# Reading a nanobody interface on YtkD

The target is YtkD, a nucleoside triphosphatase from Brockia lithotrophica. Its site combines a helix with exposed leucines, the loop leading into that helix, and the edge of a neighbouring strand.

Target sequence: MYPHTFSDRLGNRIELVWEESGKGLPPEAPTDVLVVPQLGRGLVFTRHRTRGIELPGGKIHPGEPPLLAAAREAYEEAGISFRALRRIGAYRIRAPEGTLLHVKIVFWGEVDALLPFPAASDGLEALVYPEPPSPPLPVPPFSPYLGDDLYAHILTYGRKKGWLPP

Starting nanobody, numbered sequentially along the chain: EVQLVESGGGLVQPGGSLRLSCAASGSDLSDNIMAWYRQAPGKGRELVAGIDGGSNTSYADSVKGRFTISRDNAKNTLYLQMNSLRPEDTAVYYCAFFDEDPEELITFLYWGQGTLVTVSS

Predicted starting complex, target first:
Amino acid sequence: MYPHTFSDRLGNRIELVWEESGKGLPPEAPTDVLVVPQLGRGLVFTRHRTRGIELPGGKIHPGEPPLLAAAREAYEEAGISFRALRRIGAYRIRAPEGTLLHVKIVFWGEVDALLPFPAASDGLEALVYPEPPSPPLPVPPFSPYLGDDLYAHILTYGRKKGWLPP
Amino acid sequence: EVQLVESGGGLVQPGGSLRLSCAASGSDLSDNIMAWYRQAPGKGRELVAGIDGGSNTSYADSVKGRFTISRDNAKNTLYLQMNSLRPEDTAVYYCAFFDEDPEELITFLYWGQGTLVTVSS
């Protein structure tokens, strides 16, 4: 079924589609990426200095493939090195009045290594959860922008694929 | 087995130029994403430049206009031309290959061992 539709904490409408839905990814040009870094049976998050704990992600640079942006953001935010990346879906973020704000491609990554993170002036760091934290996620310390519905759908997807334990 | 071998690093004065090469074996670089990363002493790794399966390129703001990424598919080799080098460009430079498997819908990432670039008077 197309798509999973829900609201974020800011009142924006989220329209999420998985790669296997048979509907294809959104036709709009992607603007951002979100990365789900899996290490063993758990997940790796990043700590943003002001937003809190969240999954890595950010804007796609002009001319940059979304796959490269996913790898870049995870390296830049938490020193994450991947063995493999899979494009698993995408979501649109619409303002309450209907304006399309973002088109985000979702990647699932198998973490190869966490590189030593030198002291950073902005406070970013890698946070390893040996088991995925269960939604709803407490705010603080988690980012209010992560969104419990989006995160819950991601976990369900990973479990359905057999990547995460039940 | 995919192997990436970087070369062309060395000591250069500020304002100088170097050309880095990354020769690949075990897989065809054609139509795949490639990138150069660097890691300065005491810093995290950063993306320097990327090239997609076609000819589209992207660059970090700090190197835009000075560095050029390119690929020679016949030689299975990725290049980084670095001009107007600055002391801040001193780092170990790494080649990255995003080996896409369209049938399995997975991309494997491979890295070279790195080549040291030192920009110093």
């Amino acid at each position: 079924m197309y798509p999973h539709t829900f609201s974020d904490r800011l009142g924006n409408r989220i329209e999420l589609v998985w790669e296997e839905s048979g509907k294809g990814l959104p036709p709009e040009a992607p603007t951002d990426v979100l990365v789900v870094p899996q290490l063993g049976r758990g997940l790796v998050f990043t700590r943003h200095r002001t937003r809190g704990i969240e999954l890595p992600g950010g804007k796609i640079h002009p001319g940059e493939p979304p796959l490269l942006a996913a790898a870049r953001e995870a390296y830049e935010e938490a020193g994450i090195s991947f063995r493999a990346l899979r494009r698993i879906g995408a979501y649109r973020i619409r303002a309450p009045e209907g304006t399309l704000l973002h088109v985000k491609i979702v990647f699932w990554g198998e973490v190869d290594a966490l590189l030593p993170f030198p002291a950073a002036s902005d406070g970013l760091e890698a946070l390893v959860y040996p088991e995925p934290p269960s939604p709803p996620l407490p705010v603080p310390p988690f980012s209010p922008y992560l969104g419990d519905d989006l995160y819950a759908h991601i976990l369900t997807y990973g479990r359905k694929k057999g990547w995460l334990p039940p | 087995e995919v192997q990436l071998v970087e070369s062309g690093g060395g000591l250069v004065q500020p304002g100088g130029s170097l050309r880095l090469s990354c020769a690949a074996s075990g897989s065809d670089l054609s139509d795949n994403i490639m990138a150069w990363y660097r890691q300065a002493p005491g810093k995290g790794r950063e993306l320097v430049a990327g090239i997609d399966g076609g000819s589209n390129t992207s660059y970090a703001d700090s190197v835009k206009g000075r560095f050029t990424i390119s690929r020679d598919n016949a030689k299975n080799t990725l290049y980084l031309q670095m001009n107007s080098l600055r002391p801040e460009d001193t780092a170990v430079y790494y080649c990255a290959f995003f080996d896409e498997d369209p049938e399995e819908l997975i991309t494997f990432l491979y890295w070279g061992q790195g080549t040291l670039v030192t920009v110093s008077s």

Every structure and binding outcome here comes from computation, with nothing measured.

At the start, binder Ile33, Ala35, Leu47 and Phe98 gather around Leu68 of the target helix, while binder Arg45 and Trp111 meet target Tyr75. The binder's CDR3 loop follows the strand, where its Thr107 and Leu109 form backbone hydrogen bonds with target Leu85 and Arg83. Each mutant is compared with the baseline, the best design so far.

## CDR3 along the helix and strand

What does F98V/E100P/T107I do? Predicted affinity decreases sharply, and no reliable complex emerges. Binder Phe98 had covered target Leu67, Leu68 and Ala71, with Thr107 also against Leu67 and Glu100 just grazing it. Valine may leave a hollow over the helix and proline may bend the loop, but the mutations cannot be judged separately.

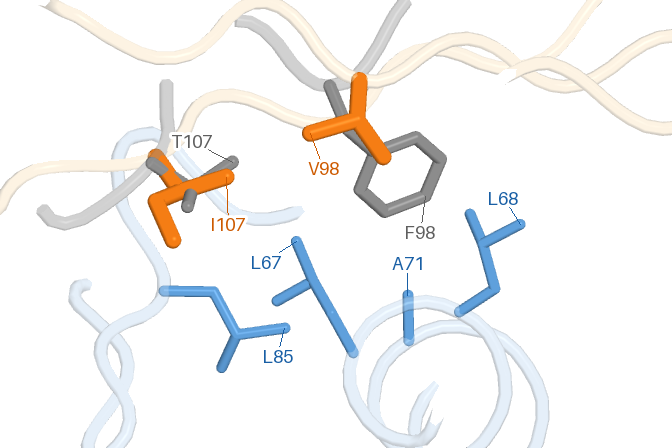
T107I and F98V near target Leu67, Leu68, Ala71 and Leu85, with old side chains gray, new ones orange and target residues blue. Each close-up shows one of several predicted models, with close polar atoms joined by dashes; a bond that most other predictions lack is treated as absent in the text.

How about E104Y/L105N/I106F, beside the strand? Predicted affinity decreases. Binder Tyr104 loses the hydrogen bond that Glu104 made with target Arg86, while Phe106 keeps isoleucine's partners, target Ala84 and Arg86. Binder Asn105 gains contact with target Glu19 and a backbone bond to Arg87, and binder Glu100 settles against target Leu67. These additions apparently do not cover the cost.

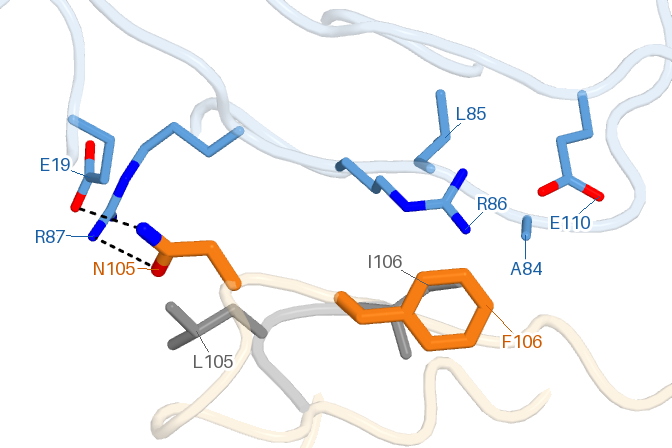
I106F and L105N beside target Glu19, Ala84, Arg86 and Arg87.

## CDR2 and CDR3 across the site

What follows from S58Y/F98Y/L109P? Predicted affinity increases, and this mutant becomes the baseline. Binder Ser58 only brushed the target loop, whereas Tyr58 hydrogen-bonds to His61 and lies against His61, Gly63 and Glu64. Binder Tyr98 still covers both helix leucines, Pro109 gives up the backbone bond to target Arg83, and elsewhere Leu105 gains target Glu19 as Glu104 loses its bond to target Arg86. The longer reach of Tyr58 is a plausible source of the gain, though it is not isolated.

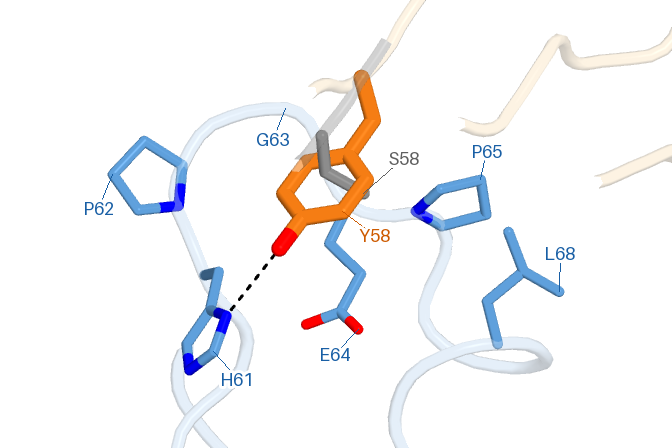
S58Y beside the target loop from His61 to Pro65.

Where does Y58F/Y98N/L105R lead? To a large decrease in predicted affinity, with no dependable placement of the binder. Phenylalanine lacks the hydroxyl for bonding to target His61, asparagine offers the helix leucines a small polar group, and arginine replaces the leucine beside target Glu19. Any of these could contribute.

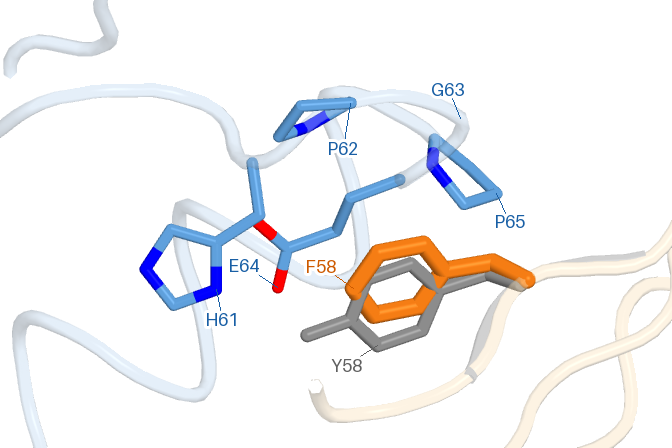
Y58F overlaid on the earlier pose, near target His61, Gly63 and Glu64.

And Y58D alone? Modelled affinity decreases steeply, and the binding geometry becomes uncertain. Aspartate cannot span target His61, Gly63 and Glu64 as the ring did. Since the starting design docks with a small serine here, lost bulk is probably only part of the explanation: a negative charge near target Glu64 may also be repelled.

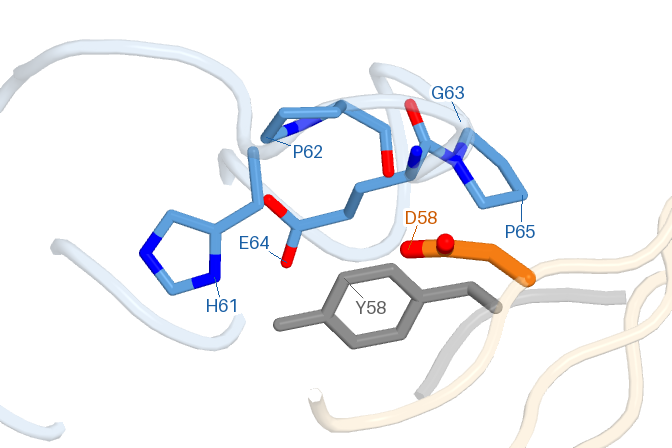
Y58D facing target His61, Gly63 and Glu64.

What happens with G50K/Y58K/L105W? There is a large decrease in predicted affinity, and no convincing complex forms. Binder Gly50 sat at the fringe of target Leu68, where lysine may not fit. The mutant also removes the ring against target His61 and puts a bulky tryptophan where the binder's backbone bonded to target Arg87.

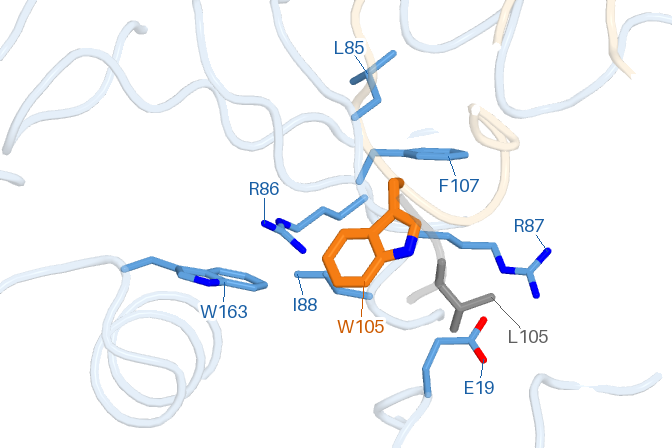
L105W overlaid on the earlier pose, near target Glu19, Arg86 and Arg87.

## Around the helix leucines and the strand edge

How does Y98L/I106Q/F108W fare? Its predicted affinity decreases greatly, leaving no trustworthy pose. Binder Tyr98 had covered target Leu67 and Leu68, Ile106 had rested on target Ala84 and Arg86, and Phe108 on Ala84. Leucine is hydrophobic but lacks a flat face, glutamine is polar and tryptophan is larger, so the fit may suffer on both helix and strand.

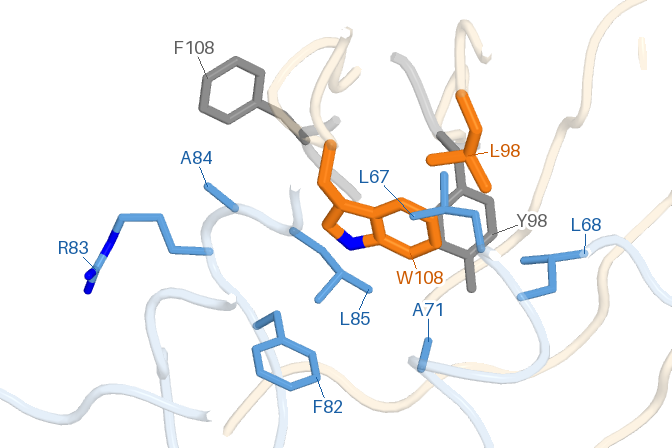
F108W and Y98L with target Leu67, Leu68, Arg83 and Ala84.

What would you expect from I33V/L105G/F108Y? Predicted affinity increases, and all three mutations carry forward. Binder Val33 keeps target Leu67 and Leu68 and also touches Pro65, while Tyr108 stays on target Ala84. Gly105 relinquishes target Glu19 and the backbone bond to Arg87, suggesting that those contacts are dispensable. The contacts do not reveal which mutation helps.

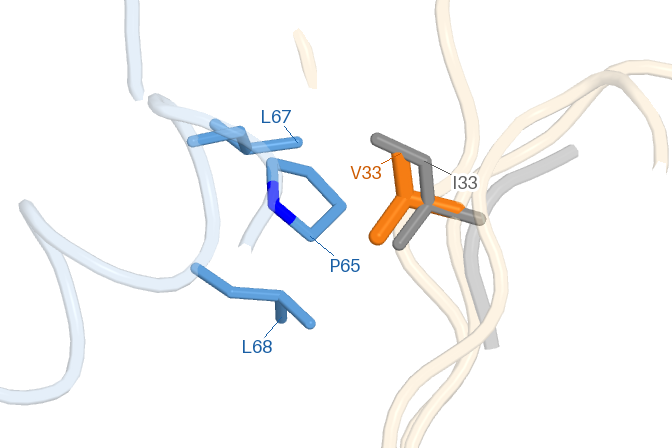
I33V beside target Pro65, Leu67 and Leu68.

Which way does G50Y/I106F/T107V move things? Computed affinity decreases sharply, and the binder finds no settled position. Tyrosine may crowd target Leu68, which glycine scarcely reached. Binder Phe106 adds bulk by the strand, and Val107 removes a hydroxyl beside target Leu67 and Leu85, so the cause remains open.

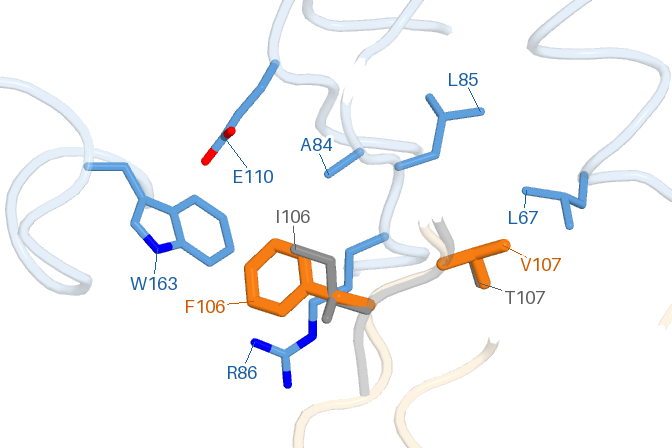
I106F and T107V near target Leu67, Ala84, Leu85 and Arg86.

What does T107N do by itself? Predicted affinity decreases. Binder Asn107 retains the contact with target Leu67 and the backbone pairing with Leu85, and adds a hydrogen bond to that same backbone. Binder Glu104 also gains a salt bridge to target Arg86, and Pro109 meets target Arg83. These contacts do not explain the loss, though threonine's branched shape may better suit an extended strand.

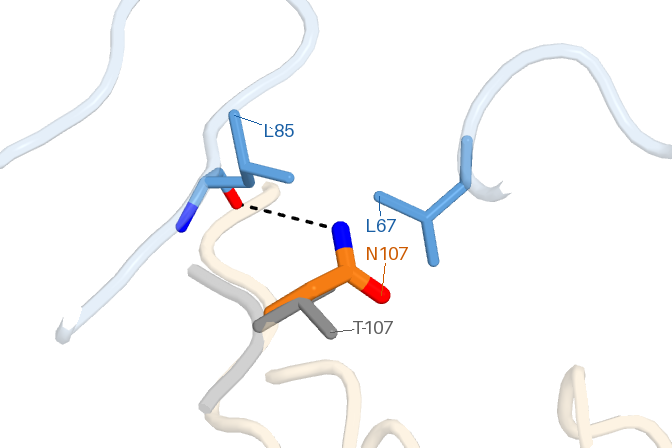
T107N with target Leu67 and Leu85.

And V33Y, over in CDR1? The decrease in predicted affinity is large, with no reliable docking. Binder Val33 had nestled against target Pro65, Leu67 and Leu68. Both valine and isoleucine are accommodated here, so the space probably suits a compact aliphatic group and is too tight for tyrosine.

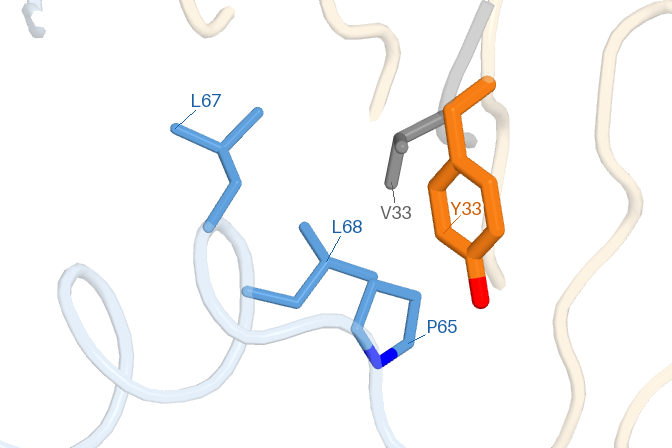
V33Y next to target Pro65, Leu67 and Leu68.

What comes of M34N/A35I/Y58R? Predicted affinity decreases heavily, and the complex is unresolved. Binder Ala35 had sat against target Leu68, where isoleucine may be too big. Met34 hardly met the target and may instead support the nanobody's core, while Arg58 replaces the ring on target His61 and Glu64.

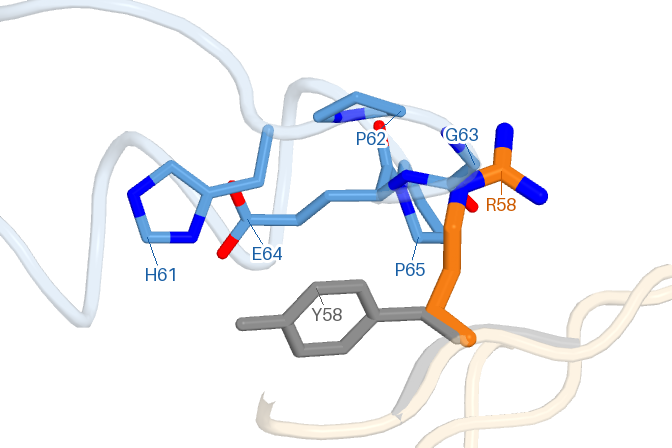
Y58R overlaid on the earlier pose, beside target His61 to Pro65.

## The flanks of CDR3 and the His61 loop

What effect does D99Y have? Predicted affinity increases, making this the baseline. Neither aspartate nor tyrosine at binder position 99 holds a steady contact with the target, but binder Thr107 now rests against target Leu85. The benefit may be indirect, through the shape of CDR3.

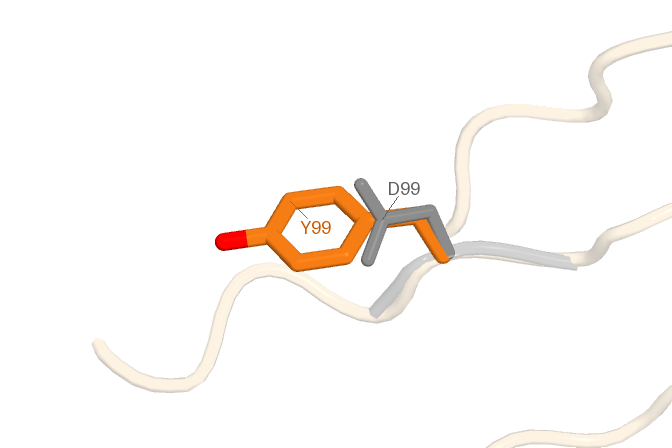
D99Y, with no target residue close enough to be drawn.

How does Y58P/Y98H/I106V compare? It brings a steep decrease in modelled affinity and no credible pose. Proline cannot reproduce binder Tyr58's hydrogen bond to target His61, histidine gives the helix leucines a smaller, more polar ring, and valine shortens the side chain on target Arg86. Their separate effects are unknown.

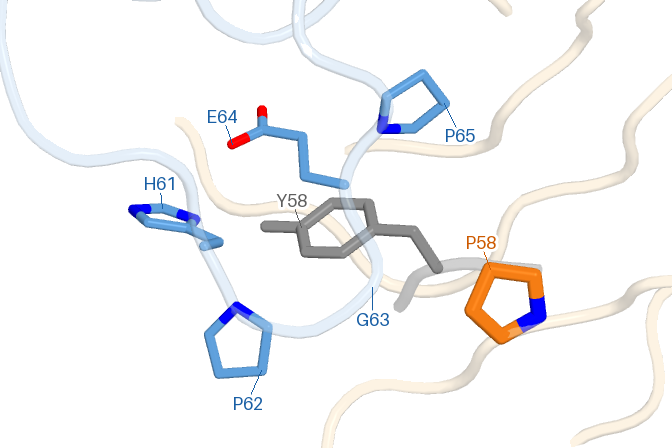
Y58P beside target His61, Gly63 and Glu64.

What about P109R? Predicted affinity decreases greatly. Binder Pro109 simply rested on target Phe82, whereas Arg109 hydrogen-bonds to target Ser81 and the Phe82 backbone, pairs with the Arg83 backbone and forms a salt bridge with Asp112. Meanwhile, binder Arg45 loses its hydrogen bond and packing with target Tyr75, and Tyr58 loses target Gly63. The new polar contacts may come at the price of a poorer fit elsewhere.

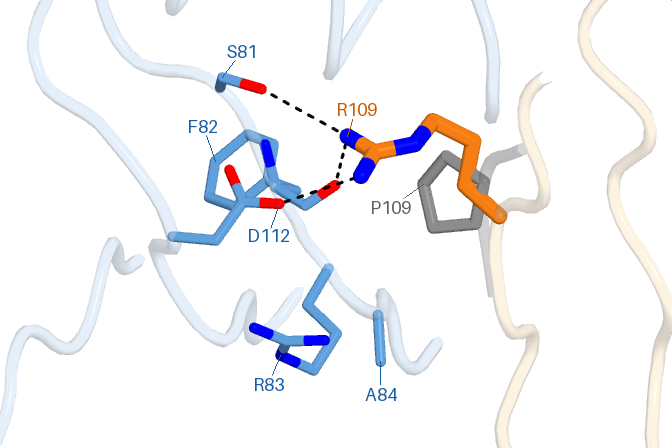
P109R among target Ser81, Phe82, Arg83 and Asp112.

Where does Y58R/I106P/Y108R take the design? Computed affinity decreases sharply, with no clear binding arrangement. Flexible, charged arginines replace the rings on target His61 and Ala84. Proline replaces the isoleucine on target Arg86 and may also distort the binder's backbone beside the strand.

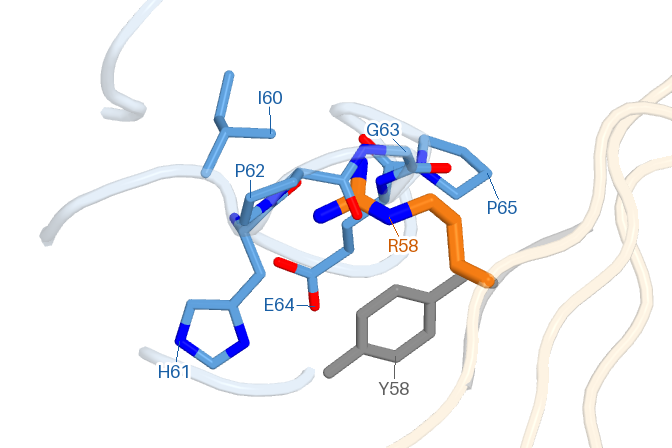
Y58R overlaid on the earlier pose, near target Ile60, His61 and Glu64.

And what does Y108E do? Predicted affinity decreases by a wide margin, and the binder cannot be placed with confidence. Both phenylalanine and tyrosine at this position had covered target Ala84. Glutamate probably serves that small nonpolar patch poorly, offering a charge in place of a broad ring.

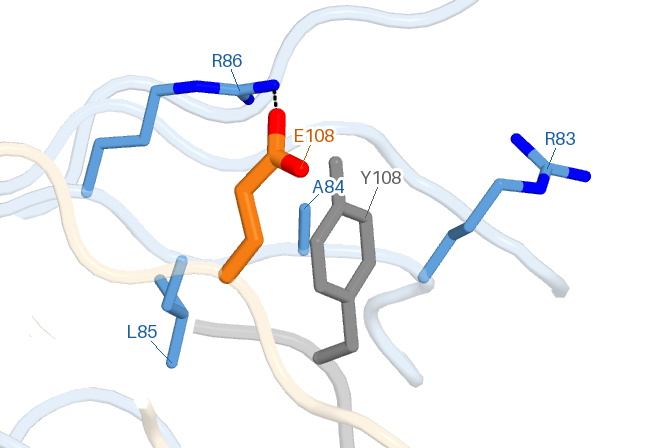
Y108E beside the target strand from Arg83 to Arg86.

## The whole interface

The best design is the baseline established by D99Y. It carries I33V/S58Y/F98Y/D99Y/L105G/F108Y/L109P, with a confidently modelled interface and a large increase in predicted affinity over the start.

Final sequence: EVQLVESGGGLVQPGGSLRLSCAASGSDLSDNVMAWYRQAPGKGRELVAGIDGGSNTYYADSVKGRFTISRDNAKNTLYLQMNSLRPEDTAVYYCAFYYEDPEEGITYPYWGQGTLVTVSS

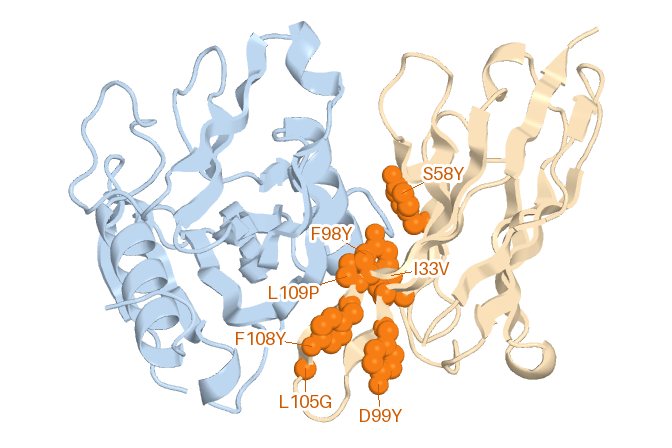
The final complex, with the target pale blue, the binder pale orange and side chains that differ from the start as orange spheres.

So what does YtkD want from a binder? At its His61 loop, the predictions favor tyrosine at binder position 58, supplying both a ring and a hydrogen bond. Over target Leu67 and Leu68, they favor designs with compact residues at 33 and 35 and a phenylalanine or tyrosine ring at 98, supported by framework Leu47 and by Arg45 on target Tyr75.

Along the target strand, the favored binder has Ile106 on Arg86, Thr107 paired with Leu85, an aromatic 108 over Ala84 and Pro109 on Phe82, with Tyr99 apparently helping indirectly. Single mutations argue against aspartate at 58, tyrosine at 33, asparagine at 107, glutamate at 108 and arginine at 109. Overall, the predictions favor preserving the fit across loop, helix and strand over collecting extra polar bonds at one spot.